Mutating a minibinder against phage tail protein E

Our target is phage tail protein E from Arsenophonus, or possibly one domain of it: MKKTSNILTINLEEPISRGETPISQVTLRKPQVGDLRGVQLSPLMQMDIDAMIKVLPRIMTSSLNEQEMRQMSPGDFFNLANELGLFLLPKSVTADFPTP

We start from this 93-residue minibinder: EDEEEAELKLAFLLNTFLSFVKYMKDGKLIDPDDVKEIARSFRRKIRRSSIDIEEVARLFPTDDDLVKLFIEFIESDDDDVLFELLDVIEDSQ

Structure prediction before any mutation:
């Protein structure tokens, strides 16, 4: 009955301006197939930044517009992208990751 | 044990960082201040991990100089070390 967490909450180190109330937290839901429309799966699985930029706005529960996405600090975006990648990857893929 | 899971998370974190390095090489992220912010975020995530930084050597099986530079990068907040590391990674791609 209880699911593993389908929500990822990330605190921003650099809050994004939205009028008088800054955005200091981003919440992502687990993507569904429709959220991946127009995004090639292979680049997304390889952590391609352009693919990540397309998917992230579709799965934010507190939707950021394009101007707000551009305000995100590079460090916060890096953290967000890394957490999304871990959120998307099945365990079988991570188990196949080569070890030196 | 949890060490193996931590190593997998480190490998993903490294891969994410390398994707940003590729983004920079493609001319899509050229502001040095942005690079420094990404490096600080990467460093912070590694420092929060439970894996010993010396385990990183298993991720770079063929280049002792790269491993030493990477460890120095993680252990210091020195931007000169960061840019030296990026130059070495660029040559290995």
């Amino acid at each position: 009955m209880k699911k593993t967490s389908n929500i990822l909450t990330i605190n921003l180190e650099e809050p994004i301006s939205r009028g008088e109330t800054p955005i200091s937290q981003v919440t992502l839901r687990k993507p569904q197939v429709g959220d991946l429309r127009g995004v090639q799966l292979s680049p997304l699985m390889q952590m391609d930044i352009d693919a990540m930029i397309k998917v992230l706005p579709r799965i934010m529960t507190s939707s950021l517009n394009e101007q707000e996405m551009r305000q995100m600090s590079p460090g916060d975006f890096f953290n967000l992208a890394n957490e999304l990648g871990l959120f998307l990857l099945p365990k079988s893929v991570t188990a196949d990751f080569p070890t030196p | 044990e949890d060490e193996e899971e931590a190593e997998l998370k480190l490998a993903f974190l490294l891969n994410t960082f390398l994707s940003f390095v590729k983004y920079m090489k493609d001319g899509k992220l050229i502001d040095p201040d942005d690079v420094k912010e990404i490096a600080r975020s990467f460093r912070r995530k590694i420092r929060r991990s439970s894996i010993d930084i010396e385990e990183v050597a298993r991720l770079f099986p063929t280049d002792d100089d790269l491993v030493k530079l990477f460890i120095e990068f993680i252990e210091s907040d020195d931007d000169d070390v960061l840019f030296e590391l990026l130059d070495v990674i660029e040559d290995s791609q």

The binder's first two helices cover a hydrophobic patch formed by target Met47, Ile49, Pro74, Phe77 and Phe78. Beside it, the target offers polar Asn79, Asn82 and Glu83, then hydrophobic Leu86 and Leu89. All the structures and binding effects we discuss are computed, not measured.

Each trial mutates the best design so far. Mutated residues are always the binder's, and the partners they touch are the target's.

Trial 1. We begin with Leu13Thr/Asp31Thr/Glu37Asn. Leu13 touches target Phe78, Glu37 touches Pro74, and Asp31 has no steady partner. The modelled interaction gets much stronger, and we keep all three. Thr13 now hydrogen-bonds to Asn82, and Asn37 to Glu14 and the Gly75 backbone. These short polar side chains plausibly explain the gain, though we cannot divide the credit.

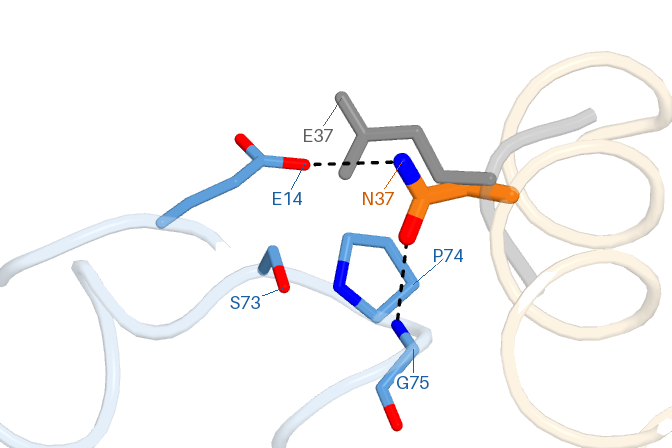
Glu37Asn, old side chain gray and new orange, with target Glu14, Pro74 and Gly75 in blue. Dashes in these pictures mark polar contacts in a single prediction; the text goes by what most predictions agree on, which may be fewer bonds.

Trial 2. In Glu4Ala/Thr16Asn, only Thr16 has steady partners, touching target Met47 and Phe78 and hydrogen-bonding to Asn82. The pair is predicted to be harmful. Asn16 keeps Met47 and the hydrogen bond but leaves Phe78, and packing elsewhere thins, which may be the cost.

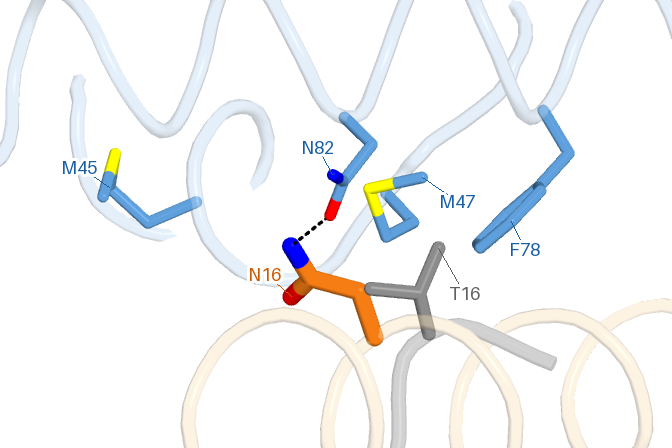
Thr16Asn beside target Met47, Phe78 and Asn82.

Trial 3. Now take Glu1Ser/Thr16Asn/Phe20Leu/Tyr23Asn. Glu1 has no partner, Thr16 sits as before, Phe20 meets target Ile49, Phe77, Phe78 and Ala81, and Tyr23 meets Asp48 and Ile49. The set is predicted to be helpful, and we carry it forward. Leu20 trades Ala81 for Met47, while Asn23 hydrogen-bonds to the Gln46 and Met47 backbone. A better fit around that loop may outweigh any cost of Asn16.

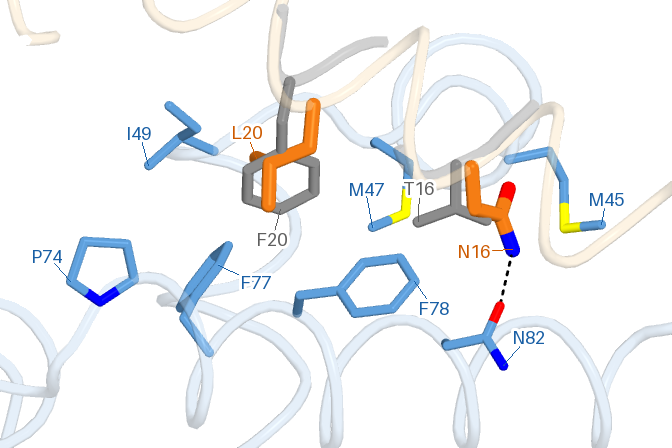
Phe20Leu and Thr16Asn with target Met47, Ile49, Phe78 and Asn82.

Trial 4. Next comes Glu4Phe/Leu8Met/Phe12Leu/Thr13Val. Glu4 grazes target Phe97, Leu8 touches Val93, Phe12 nestles among Met45, Gly85, Leu86 and Leu89, and Thr13 bonds to Asn82. The modelled interaction gets much weaker, with no reliable placement of the binder. Losing both an aromatic ring and a hydrogen-bonding hydroxyl may be responsible.

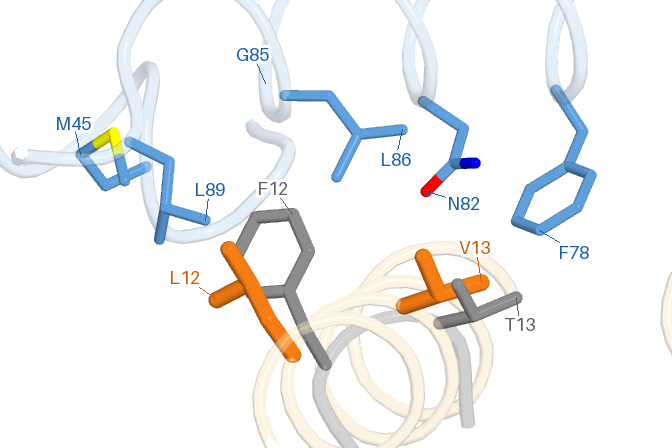
Phe12Leu and Thr13Val near target Met45, Asn82 and Leu86.

Trial 5. Leu20Met/Leu29Ile/Lys45Glu changes Leu20 on the hydrophobic patch, Leu29, which grazes target Ile49, and Lys45, which hydrogen-bonds to Asn79 and forms a salt bridge with Glu83. This is predicted to be very harmful. Met20 loses Ile49, and Glu45 puts a negative charge beside Glu83, probably turning attraction into repulsion.

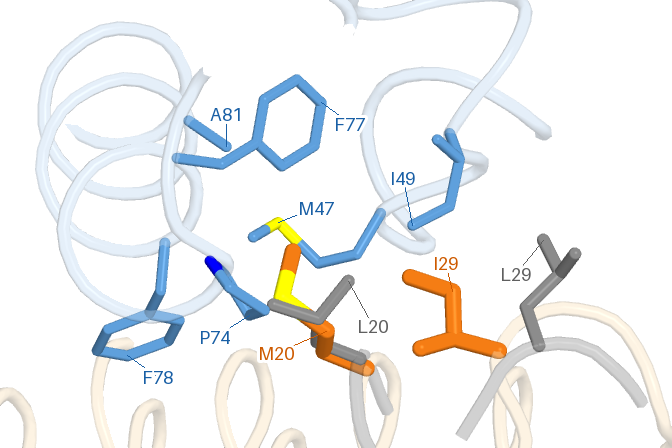
Leu20Met and Leu29Ile with target Met47, Ile49 and Phe78.

Trial 6. Glu4Ala/Phe12Leu/Leu20Phe/Asp80Glu alters two acids with little or no contact, Phe12 by target Leu86, and Leu20 on the patch. The modelled interaction weakens. Phe20 keeps the same partners, but Leu12 loses Met45 and Gly85, suggesting that leucine underfills this site.

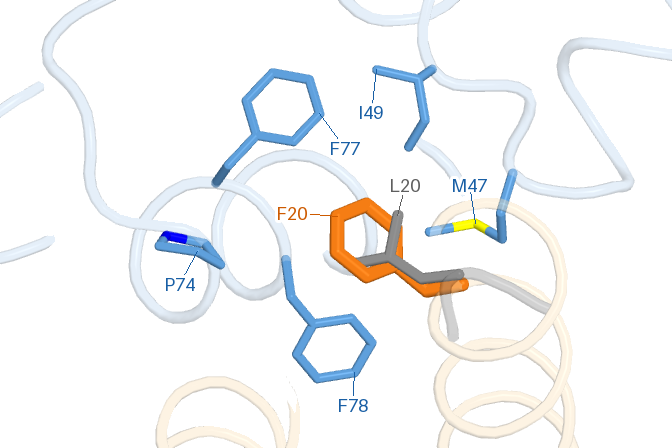
Leu20Phe among target Met47, Ile49, Phe77 and Phe78.

Trial 7. Consider Asp34Trp/Lys45Gln, where Asp34 rests on target Pro74 and Lys45 pairs with Glu83. We get a weaker modelled interaction. Trp34 finds no additional partner despite its bulk. Gln45 hydrogen-bonds to Asn79 and Asn82, which may not make up for the lost salt bridge.

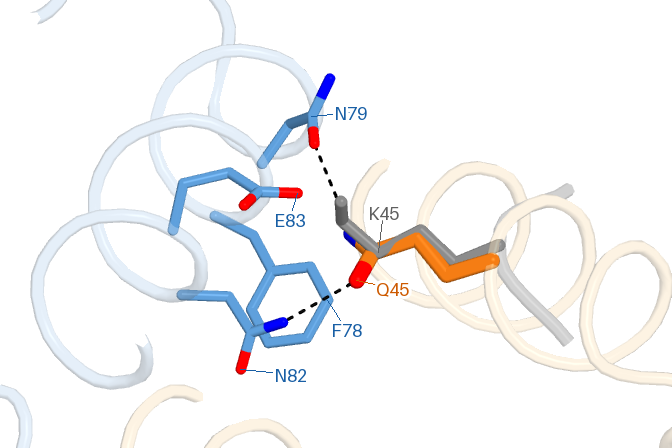
Lys45Gln beside target Asn79, Asn82 and Glu83.

Trial 8. In Phe17Tyr/Arg40Gln, Phe17 lies against target Phe78, while Arg40 has no lasting contact. The pair is predicted to be very harmful, and the binder's position becomes uncertain. Perhaps tyrosine's hydroxyl fits poorly in hydrophobic surroundings, although Gln40 could also matter.

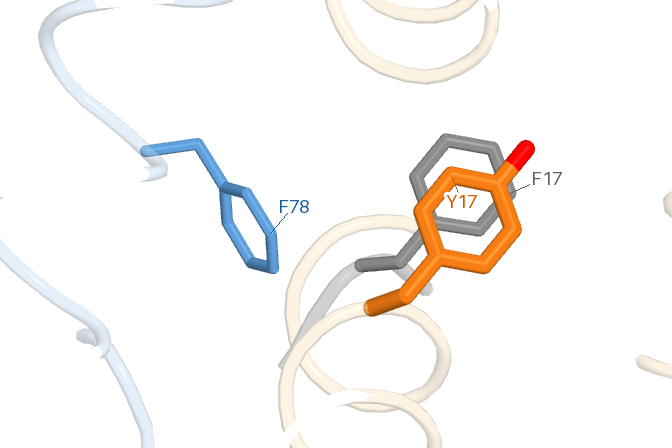
Phe17Tyr next to target Phe78.

Trial 9. Phe12Tyr/Phe17Tyr/Phe42Val/Arg44Met changes Phe12 by target Leu86, Phe17 and Phe42 on Phe78, and Arg44, salt-bridged to Glu13. The modelled interaction weakens sharply, leaving no trustworthy arrangement. Added hydroxyls, a missing ring and a lost charge could each contribute.

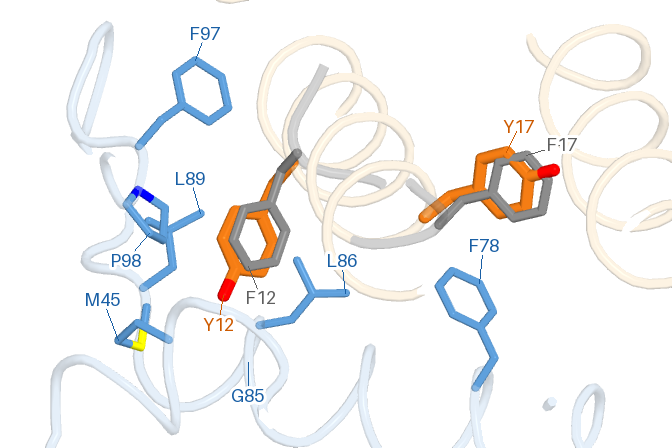
Phe12Tyr and Phe17Tyr with target Met45, Phe78 and Leu86.

Trial 10. With Glu5Lys/Leu8Phe/Phe17Tyr/Arg44Gly, we replace unengaged Glu5, Leu8 on target Val93, Phe17 on Phe78 and Arg44 on Glu13. The combination is predicted to be very harmful, and its contacts cannot be read reliably. Tyr17 recurs in these setbacks, which makes it a suspect, but always alongside other mutations.

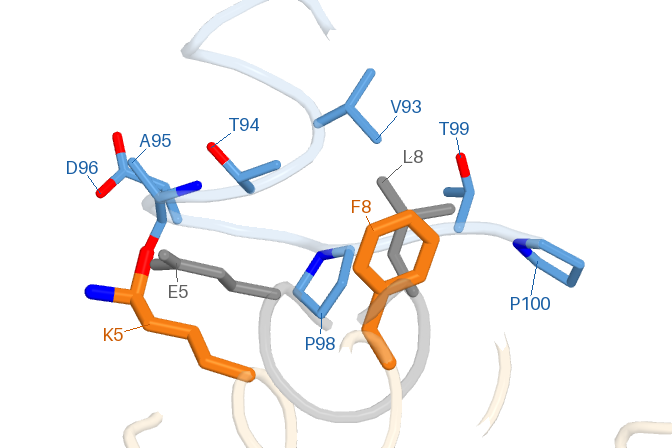
Leu8Phe and Glu5Lys near target Val93, Thr94 and Asp96.

Trial 11. Thr13Val/Ile38Tyr involves Thr13, bonded to target Asn82, and Ile38, against Pro74 and Phe78. The modelled interaction is far weaker, with no dependable binding geometry. Valine's side chain cannot hydrogen-bond, and tyrosine may crowd the space that isoleucine fills.

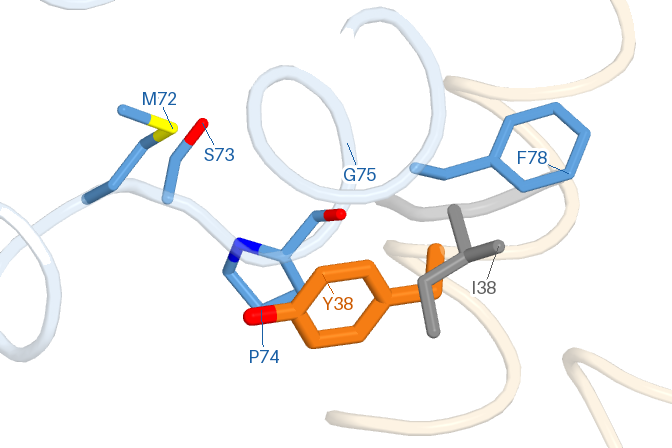
Ile38Tyr, overlaid on the earlier design's pose, with target Pro74 and Phe78.

Trial 12. In Glu5Phe/Thr13Leu/Asn23Gln/Phe42Ile, Glu5 is unengaged, Thr13 bonds to target Asn82, Asn23 to the Gln46 and Met47 backbone, and Phe42 touches Phe78. The predicted harm is large. Phe5 reaches Phe97, Gln23 bonds to the Met47 and Ile49 backbone, and Leu13 and Ile42 touch Phe78. The likely costs are Thr13's lost bond and binder Phe17 leaving target Phe78.

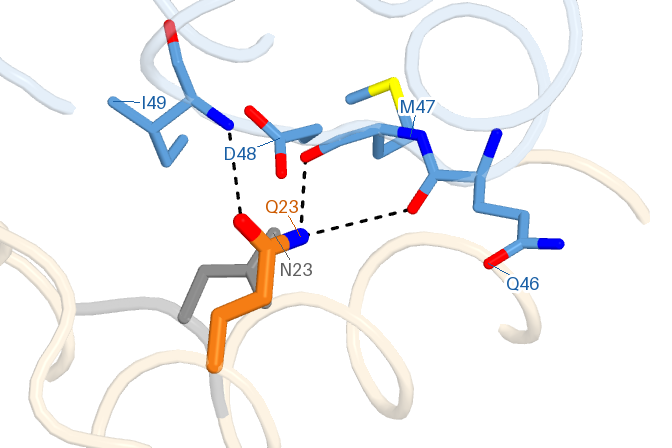
Asn23Gln along target Gln46, Met47, Asp48 and Ile49.

Trial 13. Phe12Ala/Asn16Pro/Leu20Phe/Asn23Leu runs along the binder's first helix, whose old residues touch target Leu86, Asn82, Phe77 and the Met47 backbone, among others. The modelled interaction becomes much weaker, and no convincing complex emerges. Proline may distort the helix, while alanine sheds bulk and leucine cannot replace asparagine's hydrogen bonds.

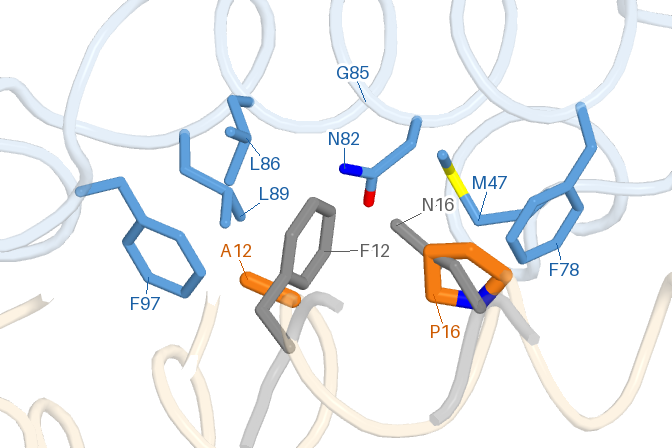
Phe12Ala and Asn16Pro near target Met47, Asn82 and Leu86.

Trial 14. Phe12Leu/Lys45Glu replaces the ring beside target Leu86 and the lysine paired with Glu83. Together they are predicted to be harmful. Leu12 retains only Leu86, Glu45 faces a like charge, and binder Thr13 loses its bond to Asn82. Sparser packing and repulsion probably both contribute.

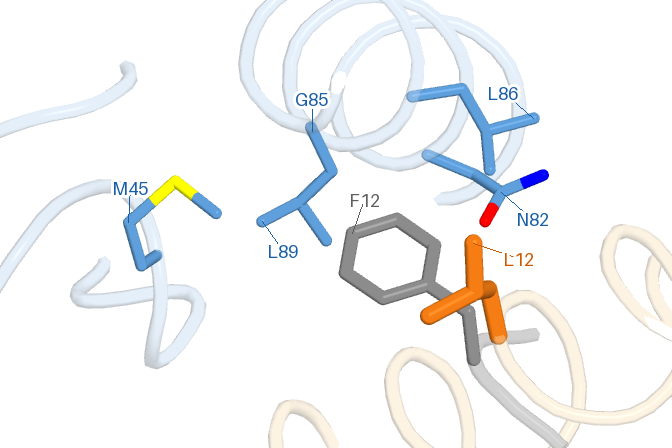
Phe12Leu among target Met45, Gly85, Leu86 and Leu89.

Trial 15. Glu5Leu/Leu8Met/Phe12Met/Leu20Lys changes unengaged Glu5, Leu8 on target Val93, Phe12 by Leu86 and Leu20 on the patch. The modelled interaction weakens greatly, leaving the placement unresolved. Burying lysine's charge among hydrophobic residues is one plausible cause.

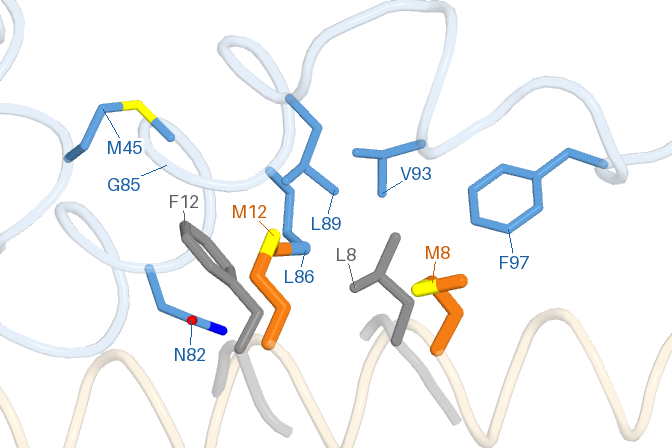
Phe12Met and Leu8Met with target Leu86, Leu89 and Val93.

Trial 16. We turn to Glu5Leu/Met24His/Asn37Gln/Lys45Arg. Glu5 lacks a partner, Met24 touches target Pro74, Asn37 bonds to Glu14 and Gly75, and Lys45 engages Asn79, Asn82 and Glu83. This is predicted to be harmful. His24 leaves Pro74, Gln37 loses its hydrogen bonds, and Arg45 keeps only the salt bridge. Side-chain length and shape seem to matter even when the chemistry is similar.

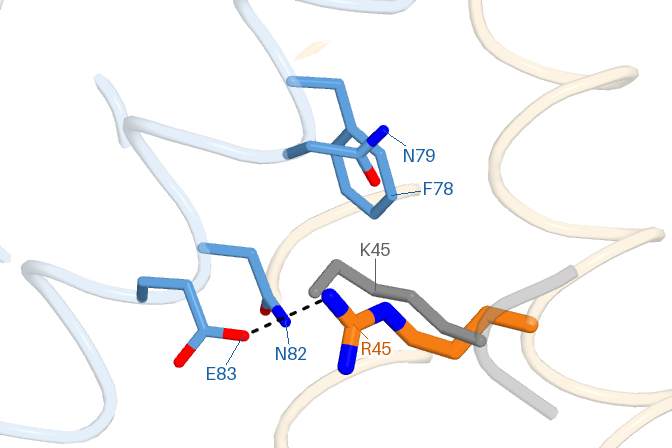
Lys45Arg beside target Asn79, Asn82 and Glu83.

Trial 17. Asp34Asn/Phe42Asp/Lys45Glu alters contacts with target Pro74, Phe78 and Glu83, respectively. The result is a far weaker modelled interaction of uncertain geometry. One new acid would face a hydrophobic ring and the other an acid, both probably unfavorable.

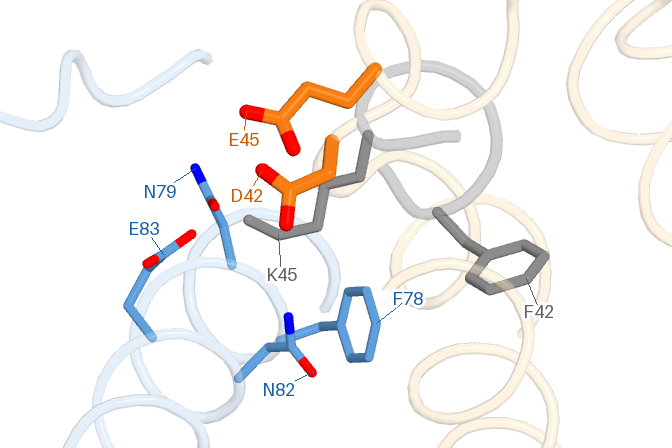
Lys45Glu and Phe42Asp, overlaid on the earlier design's pose, with target Phe78 and Glu83.

Trial 18. In Ser19Asn/Asp34Asn, Ser19 touches target Met47 and Asp34 touches Pro74. The modelled interaction gets stronger, making this the best design so far. Both contacts persist, and Asn19 also reaches Gln46. Wider coverage of that loop may help, as might removing a negative charge at position 34.

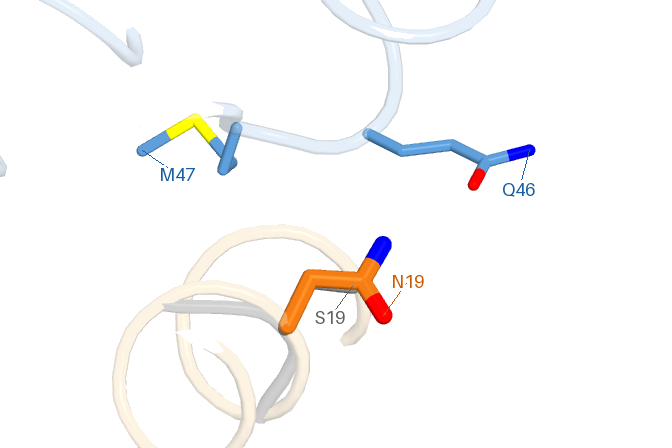
Ser19Asn beside target Gln46 and Met47.

Trial 19. Glu4Ala/Ile38Val changes Glu4, now without a steady partner, and Ile38, on target Pro74 and Phe78. The pair is predicted to be harmless but no real help, so we leave it behind. Val38 keeps both partners, which may explain the tolerance, although binder Met24 loses Pro74.

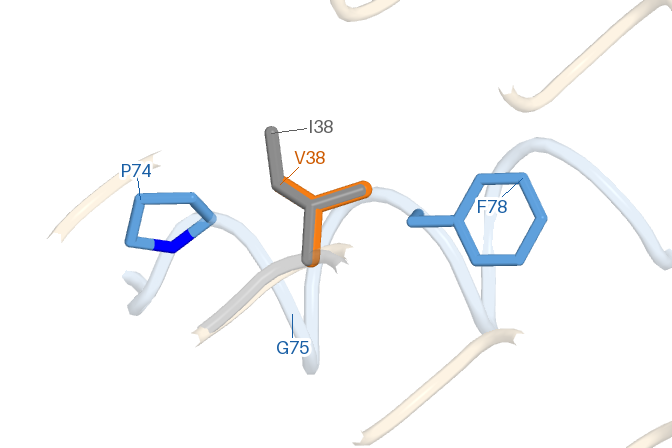
Ile38Val with target Pro74, Gly75 and Phe78.

The best design overall comes from trial 18 and includes the mutations of trials 1 and 3: SDEEEAELKLAFTLNNFLNLVKNMKDGKLITPDNVKNIARSFRRKIRRSSIDIEEVARLFPTDDDLVKLFIEFIESDDDDVLFELLDVIEDSQ

Its modelled interaction is much stronger than the starting design's, and its interface is predicted with confidence.

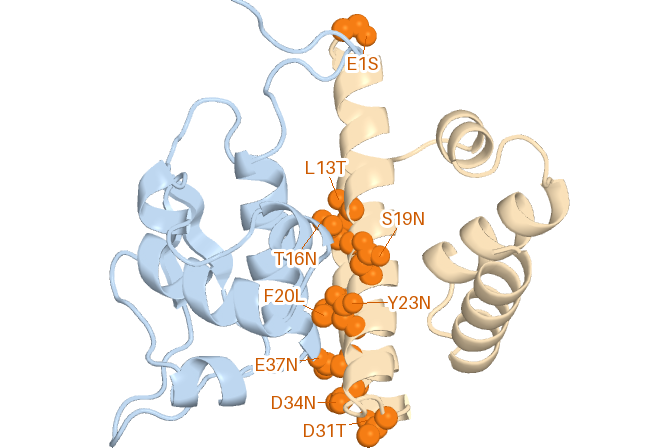
The final complex, target pale blue and binder pale orange, with side chains changed from the start as orange spheres.

So what does this target want? The predictions favor a hydrophobic center, with binder Phe17, Leu20, Ile38 and Phe42 around target Phe78, and valine tolerated at 38. They also favor phenylalanine at binder position 12, spanning target Met45, Gly85, Leu86 and Leu89.

Around that center, they favor short polar side chains: binder Thr13 at target Asn82, Asn19 and Asn23 at the target's Gln46 and Met47, and Asn37 at its Glu14 and Gly75. Binder Asn16 also bonds to Asn82, though we have no evidence that it beats threonine. Positive charges at binder positions 44 and 45 complement target Glu13 and Glu83.

The predictions argue against an acid at binder position 45, charges at 20 or 42, tyrosine at 17 or 38, smaller residues at 12, hydrophobic residues at 13 and proline within the first helix. Because these mutations all come in groups, each preference remains an inference.